A proline in a surface loop of the target, a stress-response A/B barrel domain-containing protein from the Terrabacteria group, sat where both chains of an antibody Fv converged. Every structure described here was modeled, and every statement about binding is a prediction drawn from those models, not a measurement.

Target sequence: MSGVTHVVLVQWNADGDRSAEADSLAREHLTKIEGVLSVQSGASVSTEGKEGDFDWMLVVEFRDRESLAAYLPHPSHEPVGQFIGAGSQHVVVFDIDQS

Starting Fv: VH: QVQLVQSGAEVKKPGASVKVSCKASGYTFTNFDINWMRQAPGQGLEWMGWIDPDDGDTTYADKFQGRVTFTLDTSISTAYMELSRLRSDDTAVYYCARPLWGLRTIAYWGQGTLVTVSS VL: DVVMTQSPLSLPVTLGQPASISCRSSQSLFDEYLWNNLHWYLQKPGQSPQLLIYLASYRRSGVPDRFSGSGSGTDFTLKISRVEAEDVGVYYCMQSYQLPYTFGQGTKLEIK

Structure prediction before any mutation:
């Protein structure tokens, strides 16, 4: 059974950097969803200068593909999704199976 | 707060065109498709199509293909629906709507625009 | 096109009693992402439709828990455990499985 790693990169819009509130919302809401194994988020600590224009990263680890499928529609995801939709200029999502 | 505010009611004659506007606020306009629906008096809802504000790609329901055009002005976060060659059975309330994040589920609706087509 | 058939089309209900609305699709709405692409809307008199239930069983934020959705594939049900005066209006199911998106005919809920 293969877990899934879900990565979201966010560039905040001109209204300002919302990383601290995004961290709080992700921790508060996403950890309640069945099949979510871990939630990590934050700004880059890289010294390489290769972040592009992205300000914030969210990483969610899932038990399996079925857990990922239930994640986006889950009511506990909605506050986070609305927050990102309201404040982001660009969002990239990349999902991979864990080996 | 997410809002979709539409232009006011219109009265048109058969053969004319109408252009309805839908101004979005409370979110990043390019993150969500804009769907268009209509509802004739005393009847149910009918999906007309959508426009992707990120790249301008449009999808029209076959019934409206060739008569409807969806456009955008991203600088003012506004979507437009233009319906041409109006007939009396185009009399309806026209709605714009936006989905939930990450889903295609239509969730946020404008207040509606009554278009009356009469001679 | 996917045909959505609602029953009943008219639903008089006594305040405080349960109500149930059925929606049947002409083909399965279950997709490869494990979603049932069926949604329920309430249109109160003089208002725009509002989303109640999405993907068959998920309740929209802010919708009272007396509303619930169930079903899969082709047969779906919306239930109201105890009808209140504010629940009056027309209920629609909608499928987003296949273009064009299509709605049921509507169920008019009234207090008798």
């Amino acid at each position: 059974m293969s877990g899934v790693t879900h990565v979201v990169l966010v560039q905040w819009n001109a209204d300002g950097d919302r990383s601290a509130e995004a961290d709080s919302l992700a921790r508060e809401h996403l950890t309640k969803i069945e099949g979510v194994l871990s939630v990590q988020s934050g700004a880059s600590v890289s010294t390489e200068g290769k972040e592009g224009d992205f300000d914030w990263m969210l990483v969610v680890e899932f038990r399996d593909r079925e857990s990922l499928a239930a994640y986006l529609p889950h009511p506990s995801h909605e506050p986070v999704g609305q927050f990102i939709g309201a404040g982001s200029q660009h969002v990239v999502v990349f999902d991979i199976d864990q080996s | 707060q997410v809002q979709l505010v539409q232009s006011g009611a219109e009265v048109k004659k058969p053969g004319a065109s109408v252009k309805v506007s839908c101004k979005a606020s409370g979110y990043t306009f390019t993150n969500f498709d804009i769907n268009w629906m209509r509802q004739a008096p005393g009847q149910g809802l009918e999906w007309m199509g959508w426009i992707d504000p990120d790249d301008g790609d449009t999808t029209y329901a076959d019934k409206f293909q060739g008569r409807v055009t969806f456009t955008l002005d991203t600088s003012i976060s506004t979507a437009y629906m233009e319906l041409s060659r109006l007939r009396s059975d185009d009399t309806a309330v026209y709605y714009c709507a936006r989905p939930l994040w990450g889903l295609r589920t239509i969730a946020y609706w404008g207040q509606g625009t009554l278009v009356t087509v009469s001679s | 096109d996917v045909v959505m058939t609602q029953s009943p089309l008219s639903l008089p209900v006594t305040l405080g009693q349960p109500a149930s609305i059925s929606c049947r699709s002409s083909q399965s709405l279950f997709d490869e992402y494990l979603w049932n692409n069926l949604h329920w809307y309430l249109q109160k008199p003089g208002q725009s439709p509002q989303l109640l239930i999405y993907l068959a069983s998920y309740r929209r934020s802010g919708v009272p828990d007396r509303f619930s959705g169930s079903g899969s594939g082709t047969d779906f049900t919306l239930k109201i455990s105890r009808v209140e005066a504010e629940d009056v209006g027309v209920y629609y199911c909608m499928q987003s499985y296949q273009l064009p998106y299509t709605f049921g005919q509507g169920t008019k809920l009234e207090i008798k």

Residues are numbered sequentially along each chain, and those of the binder carry the prefix VH or VL. The proline, target P73, was surrounded by VH L103 and by VL W35, Y54, L55 and Y58. Nearby, VL R60 formed a salt bridge with target E78, and VH Y108 hydrogen-bonded to target Q82. VH W101 lay across target G81, I84, G85 and V91, while VH T28 and N31 made hydrogen bonds around target S88. This design served as the first lead.

The first step combined VH W101F in CDR-H3 with VL W35Y in CDR-L1. The VH tryptophan had covered the patch around target G81 and G85, and the VL tryptophan had rested on target P73 while hydrogen-bonding to the A69 backbone. Predicted affinity decreased, and both swaps were dropped. The complex could not be modeled reliably, so the new contacts were unknown. Glycines leave a flat, open face on a helix, which a broad indole may have covered better than a phenyl ring.

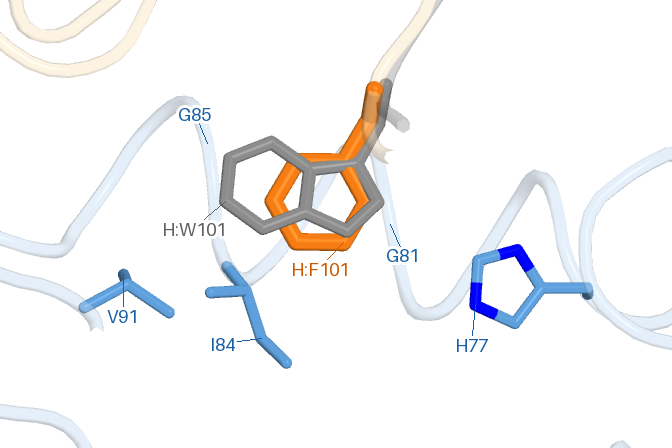
VH W101F is shown with the old side chain in gray, the new one in orange, and target H77, G81, I84, G85 and V91 in blue. Dashes in these pictures mark polar contacts in a single prediction; a bond that most other predictions lack is treated as absent in the text.

Next came VH N31D and VH G102Y. The asparagine had hydrogen-bonded to both the backbone and the side chain of target S88, while the glycine only grazed target L72. The result was a large decrease in predicted affinity, and the lead stood. Again no dependable binding geometry emerged. Aspartate lacks the amide that lets asparagine donate hydrogen bonds, and tyrosine needs far more room than glycine, so either could have been responsible.

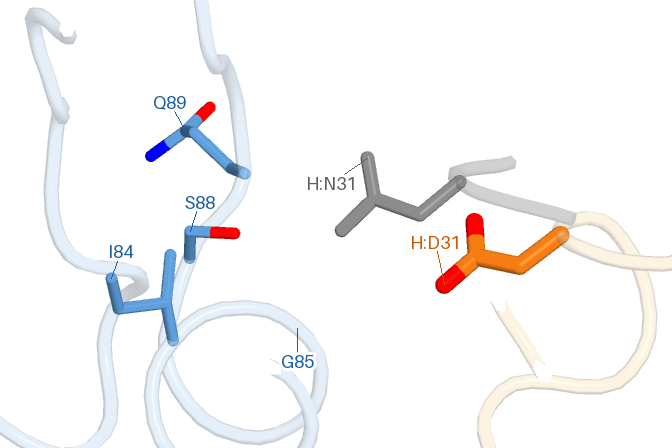
VH N31D is shown beside target I84, G85, S88 and Q89.

VL Y33D and VL S61A altered two residues at the rim, which had brushed target A69 and E78, respectively. Predicted affinity was essentially unchanged, and the swaps were not kept. Both replacements made the same glancing contacts, suggesting that neither original side chain contributed much in this design.

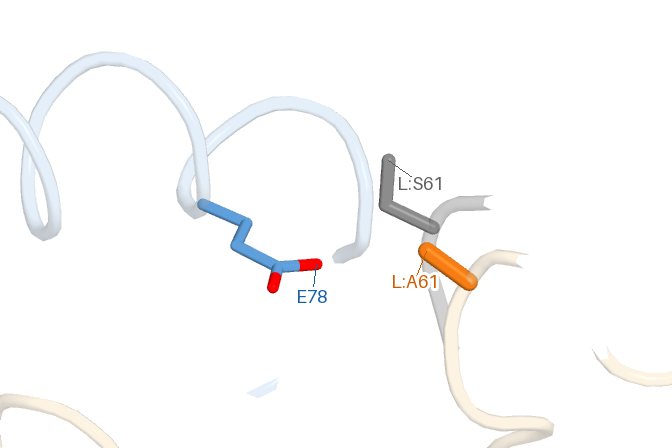
VL S61A is shown next to target E78.

The fourth step replaced two glycines through VH G26L and VH G102N. They had been in marginal contact with target A86 and L72, respectively. Predicted affinity fell, leaving the current lead in place. No trustworthy pose was available to explain why. Glycine can adopt backbone angles that strain most other residues, so a change in the shape of either loop was one possibility.

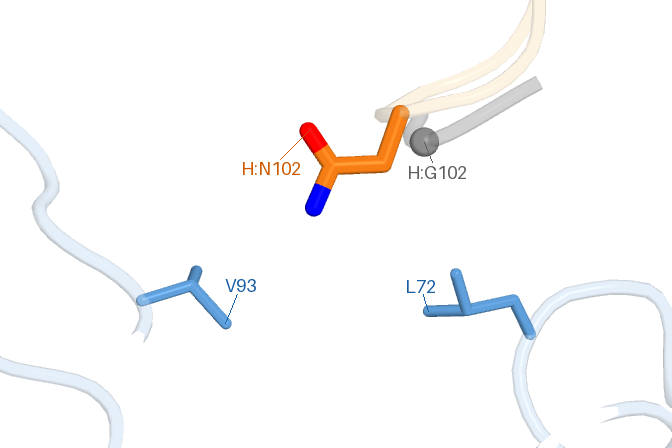
VH G102N is shown with target L72 and V93.

VH L103I was then paired with VL Y33W. The leucine had pressed against target P73, and the tyrosine had skimmed target A69. Predicted affinity held level, and the pair was set aside. Both new residues kept those contacts, although the salt bridge from VL R60 to target E78 disappeared. The contacts did not show why that loss carried no evident cost.

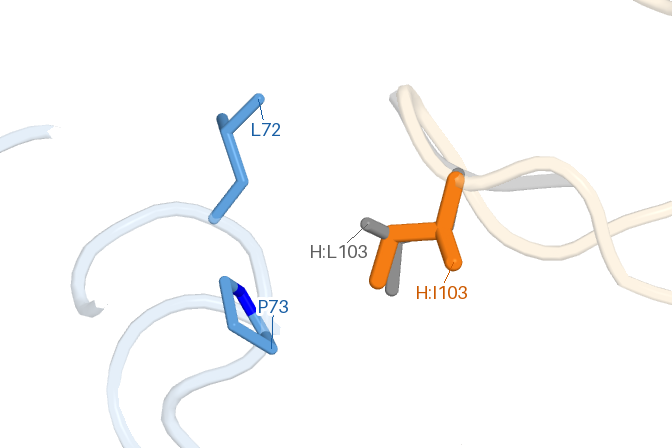
VH L103I is shown against target L72 and P73.

The sixth step made VH Y27I, at a residue lightly touching target G85 and A86, and VL L55Y, at one resting on target P73. There was no appreciable change in predicted affinity, so the lead stayed. Each replacement retained its neighbors. Elsewhere, VH R98 gained a hydrogen bond to target Q82, VH Y108 settled against the same glutamine, and VH L100 met target E78. Extra contacts in a model evidently did not guarantee a predicted gain.

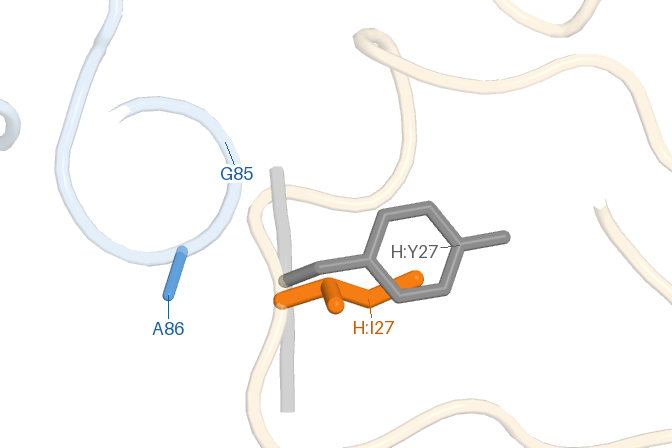
VH Y27I is shown near target G85 and A86.

VH Y27N and VL S61R followed. The tyrosine had lain at the edge of target G85 and A86, and the serine had just reached target E78. Predicted affinity remained about the same, and neither swap was carried forward. The asparagine stayed peripheral, but the arginine stretched along target P75, E78 and P79 and hydrogen-bonded to the P75 backbone. The cost of ordering and desolvating a flexible, charged side chain may have offset those contacts.

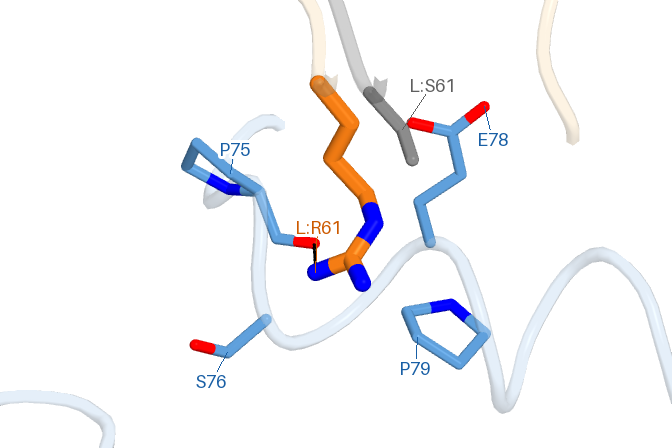
VL S61R is shown with target P75, S76, E78 and P79.

In the eighth step, VL W35F and VL Y58V trimmed two aromatics that flanked target P73. The tryptophan had also bonded to the target A69 backbone, and the tyrosine had touched target H74. This left predicted affinity much as it was, and the lead was retained. Phenylalanine lost the hydrogen bond but lay against target A69 and P73, while valine met target P75. VH Y27, L100 and Y108 gained contacts, and VL L34 parted from target E66. Gains and losses may have roughly canceled.

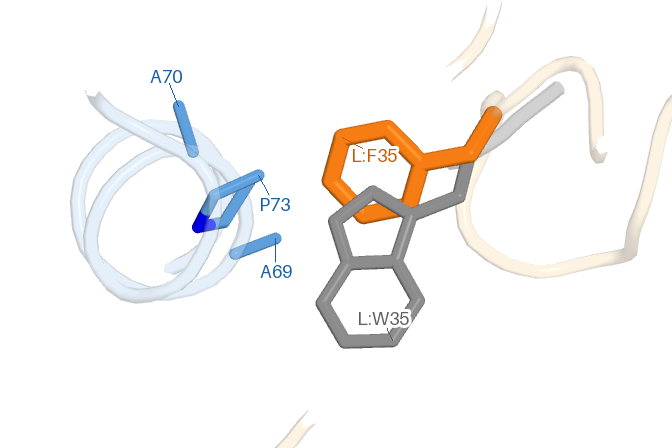
VL W35F is shown beside target A69, A70 and P73.

VL L34G and VL W35Y changed adjacent CDR-L1 residues. The leucine had contacted target E66 and A69, and the tryptophan had spanned target A69 and P73. Predicted affinity hardly moved, and the swaps were discarded. Glycine made no stable contact, and VL Y58 lost target H74, but the new tyrosine preserved the backbone hydrogen bond and covered target A69 and P73. The leucine therefore seemed dispensable. The tolerance of tyrosine here also pointed toward VH W101F as the likelier liability in the first step.

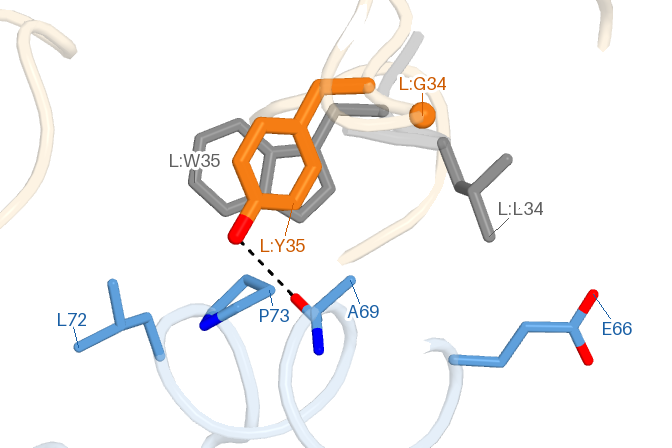
VL W35Y and VL L34G are shown with target E66, A69, L72 and P73.

The tenth step joined VL W35F to the framework swap VL Y54H. Both old rings had leaned on target P73, with the tryptophan hydrogen-bonded to the target backbone at A69 and the tyrosine at P73. Predicted affinity increased, and this design became the current lead. Histidine kept both interactions with the proline, and phenylalanine contacted target A69 and P73. VH R98 and Y108 gained contacts with target Q82, as did VH L100 with target E78, while VL contacts with target E66 and H74 were lost. Smaller rings may have let the Fv seat more comfortably. VL W35F had already appeared in a neutral pair, which hinted at a role for the histidine without isolating it.

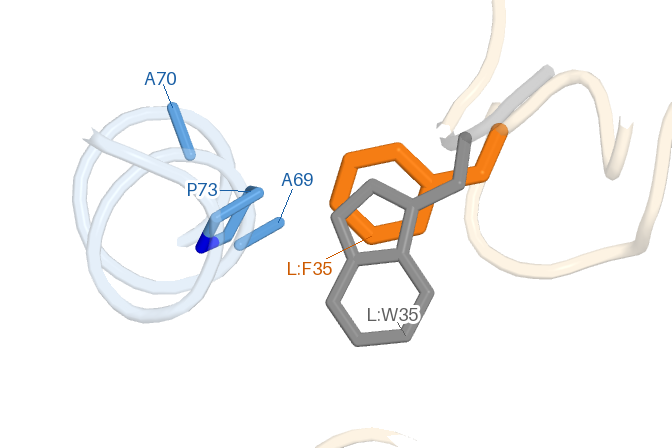
VL W35F is shown facing target A69, A70 and P73.

On that background, VL L55V and VL R60V shortened two CDR-L2 side chains, the leucine against target P73 and the arginine paired with target E78. A decrease in predicted affinity followed, and both were rejected. VL V55 still met the proline, but VL V60 scarcely reached the glutamate. The hydrogen bonds from VH T28 to target N13 and from VH R98 to target Q82 also vanished, along with the contact between VH L100 and target E78, although VL L34 regained target E66. Removing the glutamate's charged partner was a plausible cause.

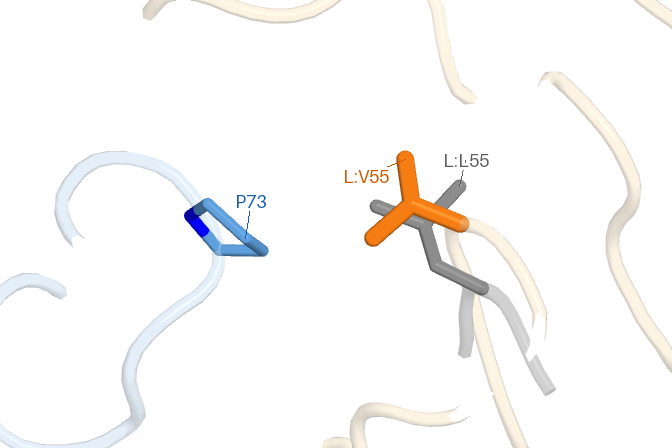
VL L55V is shown next to target P73.

The twelfth step introduced VH Y27M and VL S61F. In the current lead, the tyrosine rested on target A86, while the serine touched target P75 and E78 and bonded to the latter through its own backbone. Predicted affinity rose, and both swaps entered the lead. Methionine only brushed target G85 and A86. Phenylalanine kept the serine's interactions and extended to target P79. Proline rings make good partners for aromatic faces, which could explain why this pair helped when those containing alanine or arginine here had not, though a contribution from the methionine remained possible.

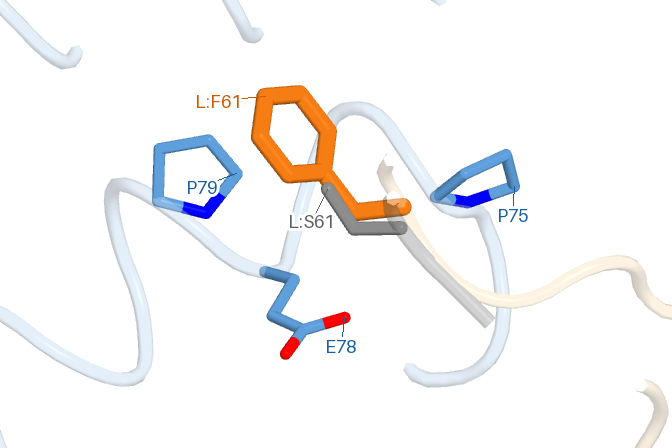
VL S61F is shown with target P75, E78 and P79.

VH L100I and VH L103I then exchanged two CDR-H3 leucines for their isomer. The first had lain against target E78, and the second against target L72 and P73. Predicted affinity decreased, so the leucines stayed. VH I103 held both contacts, whereas VH I100 drew back from the glutamate. Since VH L103I had been tolerated in the fifth step, branching close to the backbone at VH position 100 was the more likely problem.

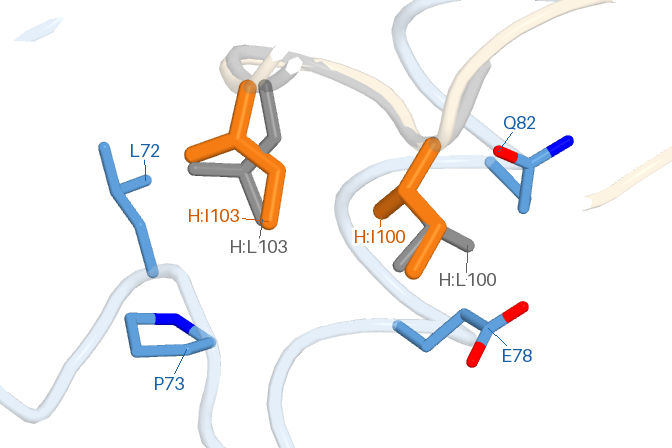
VH L103I and VH L100I are shown among target L72, P73, E78 and Q82.

The next pair was VH G102F and VL R60A, replacing the glycine that skirted target L72 and the arginine that bridged to target E78. Predicted affinity dropped steeply, and the lead was unchanged. Phenylalanine reached target L72, H77, E78 and G81, but alanine could not sustain the salt bridge. VH T28 also lost its backbone hydrogen bond to target G85, and VL F61 lost target P75. The added ring may have wedged the partners out of register, although its effect could not be separated from the loss of charge.

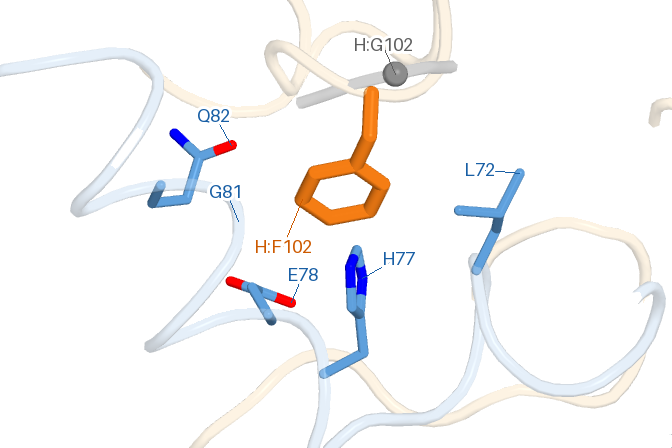
VH G102F is shown with target L72, H77, E78, G81 and Q82.

VL H54Y and VL F61S restored two starting residues. The histidine had touched target P73 and bonded to its backbone, and the phenylalanine had covered target P75, E78 and P79. The decrease in predicted affinity was large, and neither reversion was kept. Tyrosine reproduced the histidine's contacts, while serine retained only faint contact with target P75 and E78. At least one of the replaced residues therefore mattered to the prediction, and the lost aromatic cover offered the more visible explanation.

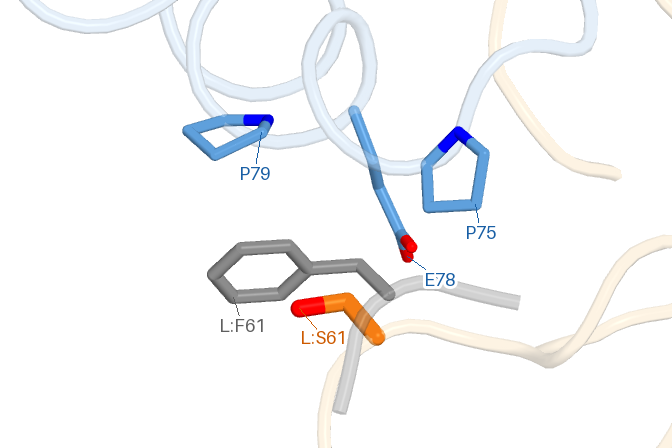
VL F61S is shown beside target P75, E78 and P79.

The sixteenth step made VH M27H and VH N31D in CDR-H1. Methionine had been loosely associated with target G85 and A86, whereas asparagine had hydrogen-bonded to the target G85 and S88 backbones and the S88 side chain. Predicted affinity decreased sharply, and the pair was abandoned. Histidine remained peripheral, but aspartate lost the asparagine's hydrogen bonds. VH T28 lost bonds to target N13 and A86, and VH Y108 slipped off target Q82, though VH W101 gained target H77. Backbone carbonyls at the end of a helix favor donors over a negative charge, a likely reason why both steps containing VH N31D fared so poorly.

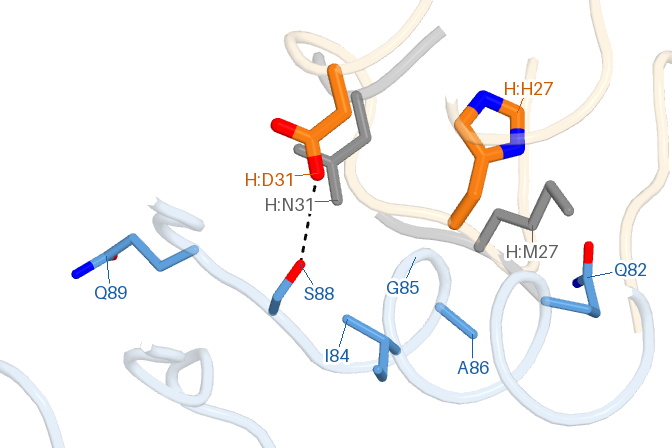
VH N31D and VH M27H are shown with target Q82, I84, G85, A86, S88 and Q89.

VH G26S and VL R59S placed serines where the old residues had only fringed target A86 and P75, respectively. An increase in predicted affinity made this the current lead. VH S26 still just grazed target A86, VL S59 lightly touched target P73 and P75, and VH T28 lost its backbone hydrogen bond to target G85. These contacts did not explain the gain.

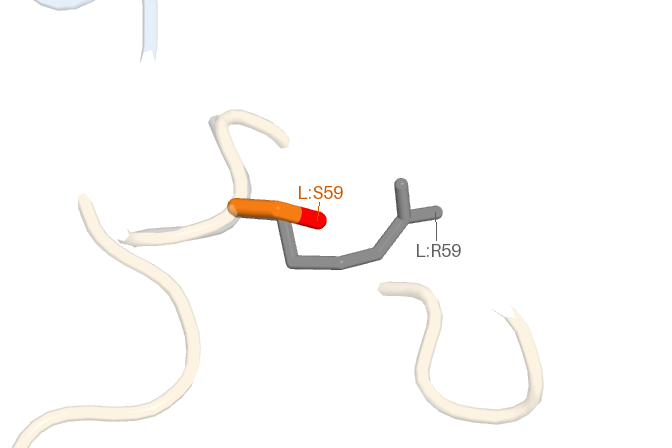
VL R59S is shown with no target residue close enough to be drawn.

VH S26D and VL Y58R introduced two charges. The serine had bordered target A86, and the tyrosine had lain against target A70 and P73. Predicted affinity decreased by a wide margin, and both swaps were dropped. Aspartate stayed at the periphery, and arginine made only slight contact with the tyrosine's former partners. Valine had been tolerated at VL position 58 in an earlier background, so an ill-placed charge at either site may have mattered more than the missing ring.

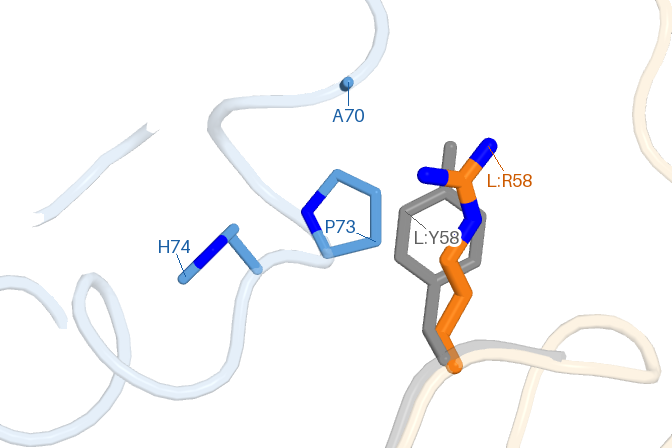
VL Y58R is shown near target A70, P73 and H74.

The best design overall was the lead from the seventeenth step, carrying VH G26S and Y27M with VL W35F, Y54H, R59S and S61F. Its predicted affinity was far higher than that of the start, and its interface was modeled with moderate confidence.

Final Fv: VH: QVQLVQSGAEVKKPGASVKVSCKASSMTFTNFDINWMRQAPGQGLEWMGWIDPDDGDTTYADKFQGRVTFTLDTSISTAYMELSRLRSDDTAVYYCARPLWGLRTIAYWGQGTLVTVSS VL: DVVMTQSPLSLPVTLGQPASISCRSSQSLFDEYLFNNLHWYLQKPGQSPQLLIHLASYSRFGVPDRFSGSGSGTDFTLKISRVEAEDVGVYYCMQSYQLPYTFGQGTKLEIK

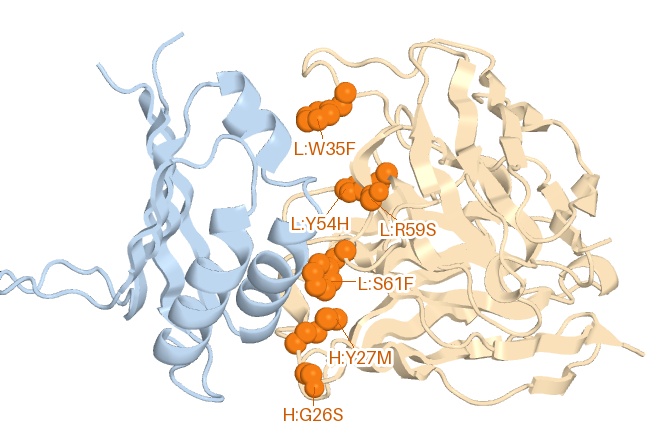
The whole final complex is shown with the target in pale blue, the binder in pale orange, and the side chains that differ from the start as orange spheres.

Because swaps always came in pairs, the preferences of single positions remained inferences. Around target P73, the predictions favored a collar of rings and aliphatic side chains, formed by VL F35, H54, L55 and Y58 and VH L103, with the histidine bonding to the proline's backbone. Along the adjoining helix, they favored an aromatic at VL position 61 over target P75 and P79, and VL R60 and VH L100 at target E78, with VH R98 and Y108 beside target Q82. Farther along, they favored the broad ring of VH W101 over the target's glycines, and neutral hydrogen-bond donors at VH T28 and N31 around target S88. Serines suited the rim at VH position 26 and VL position 59.

The changes to avoid were those that accompanied predicted losses: aspartate at VH position 31, larger residues in place of VH G102, a smaller ring at VH position 101, isoleucine at VH position 100, removal of the VL R60 charge, and new charges at VH position 26 and VL position 58 together.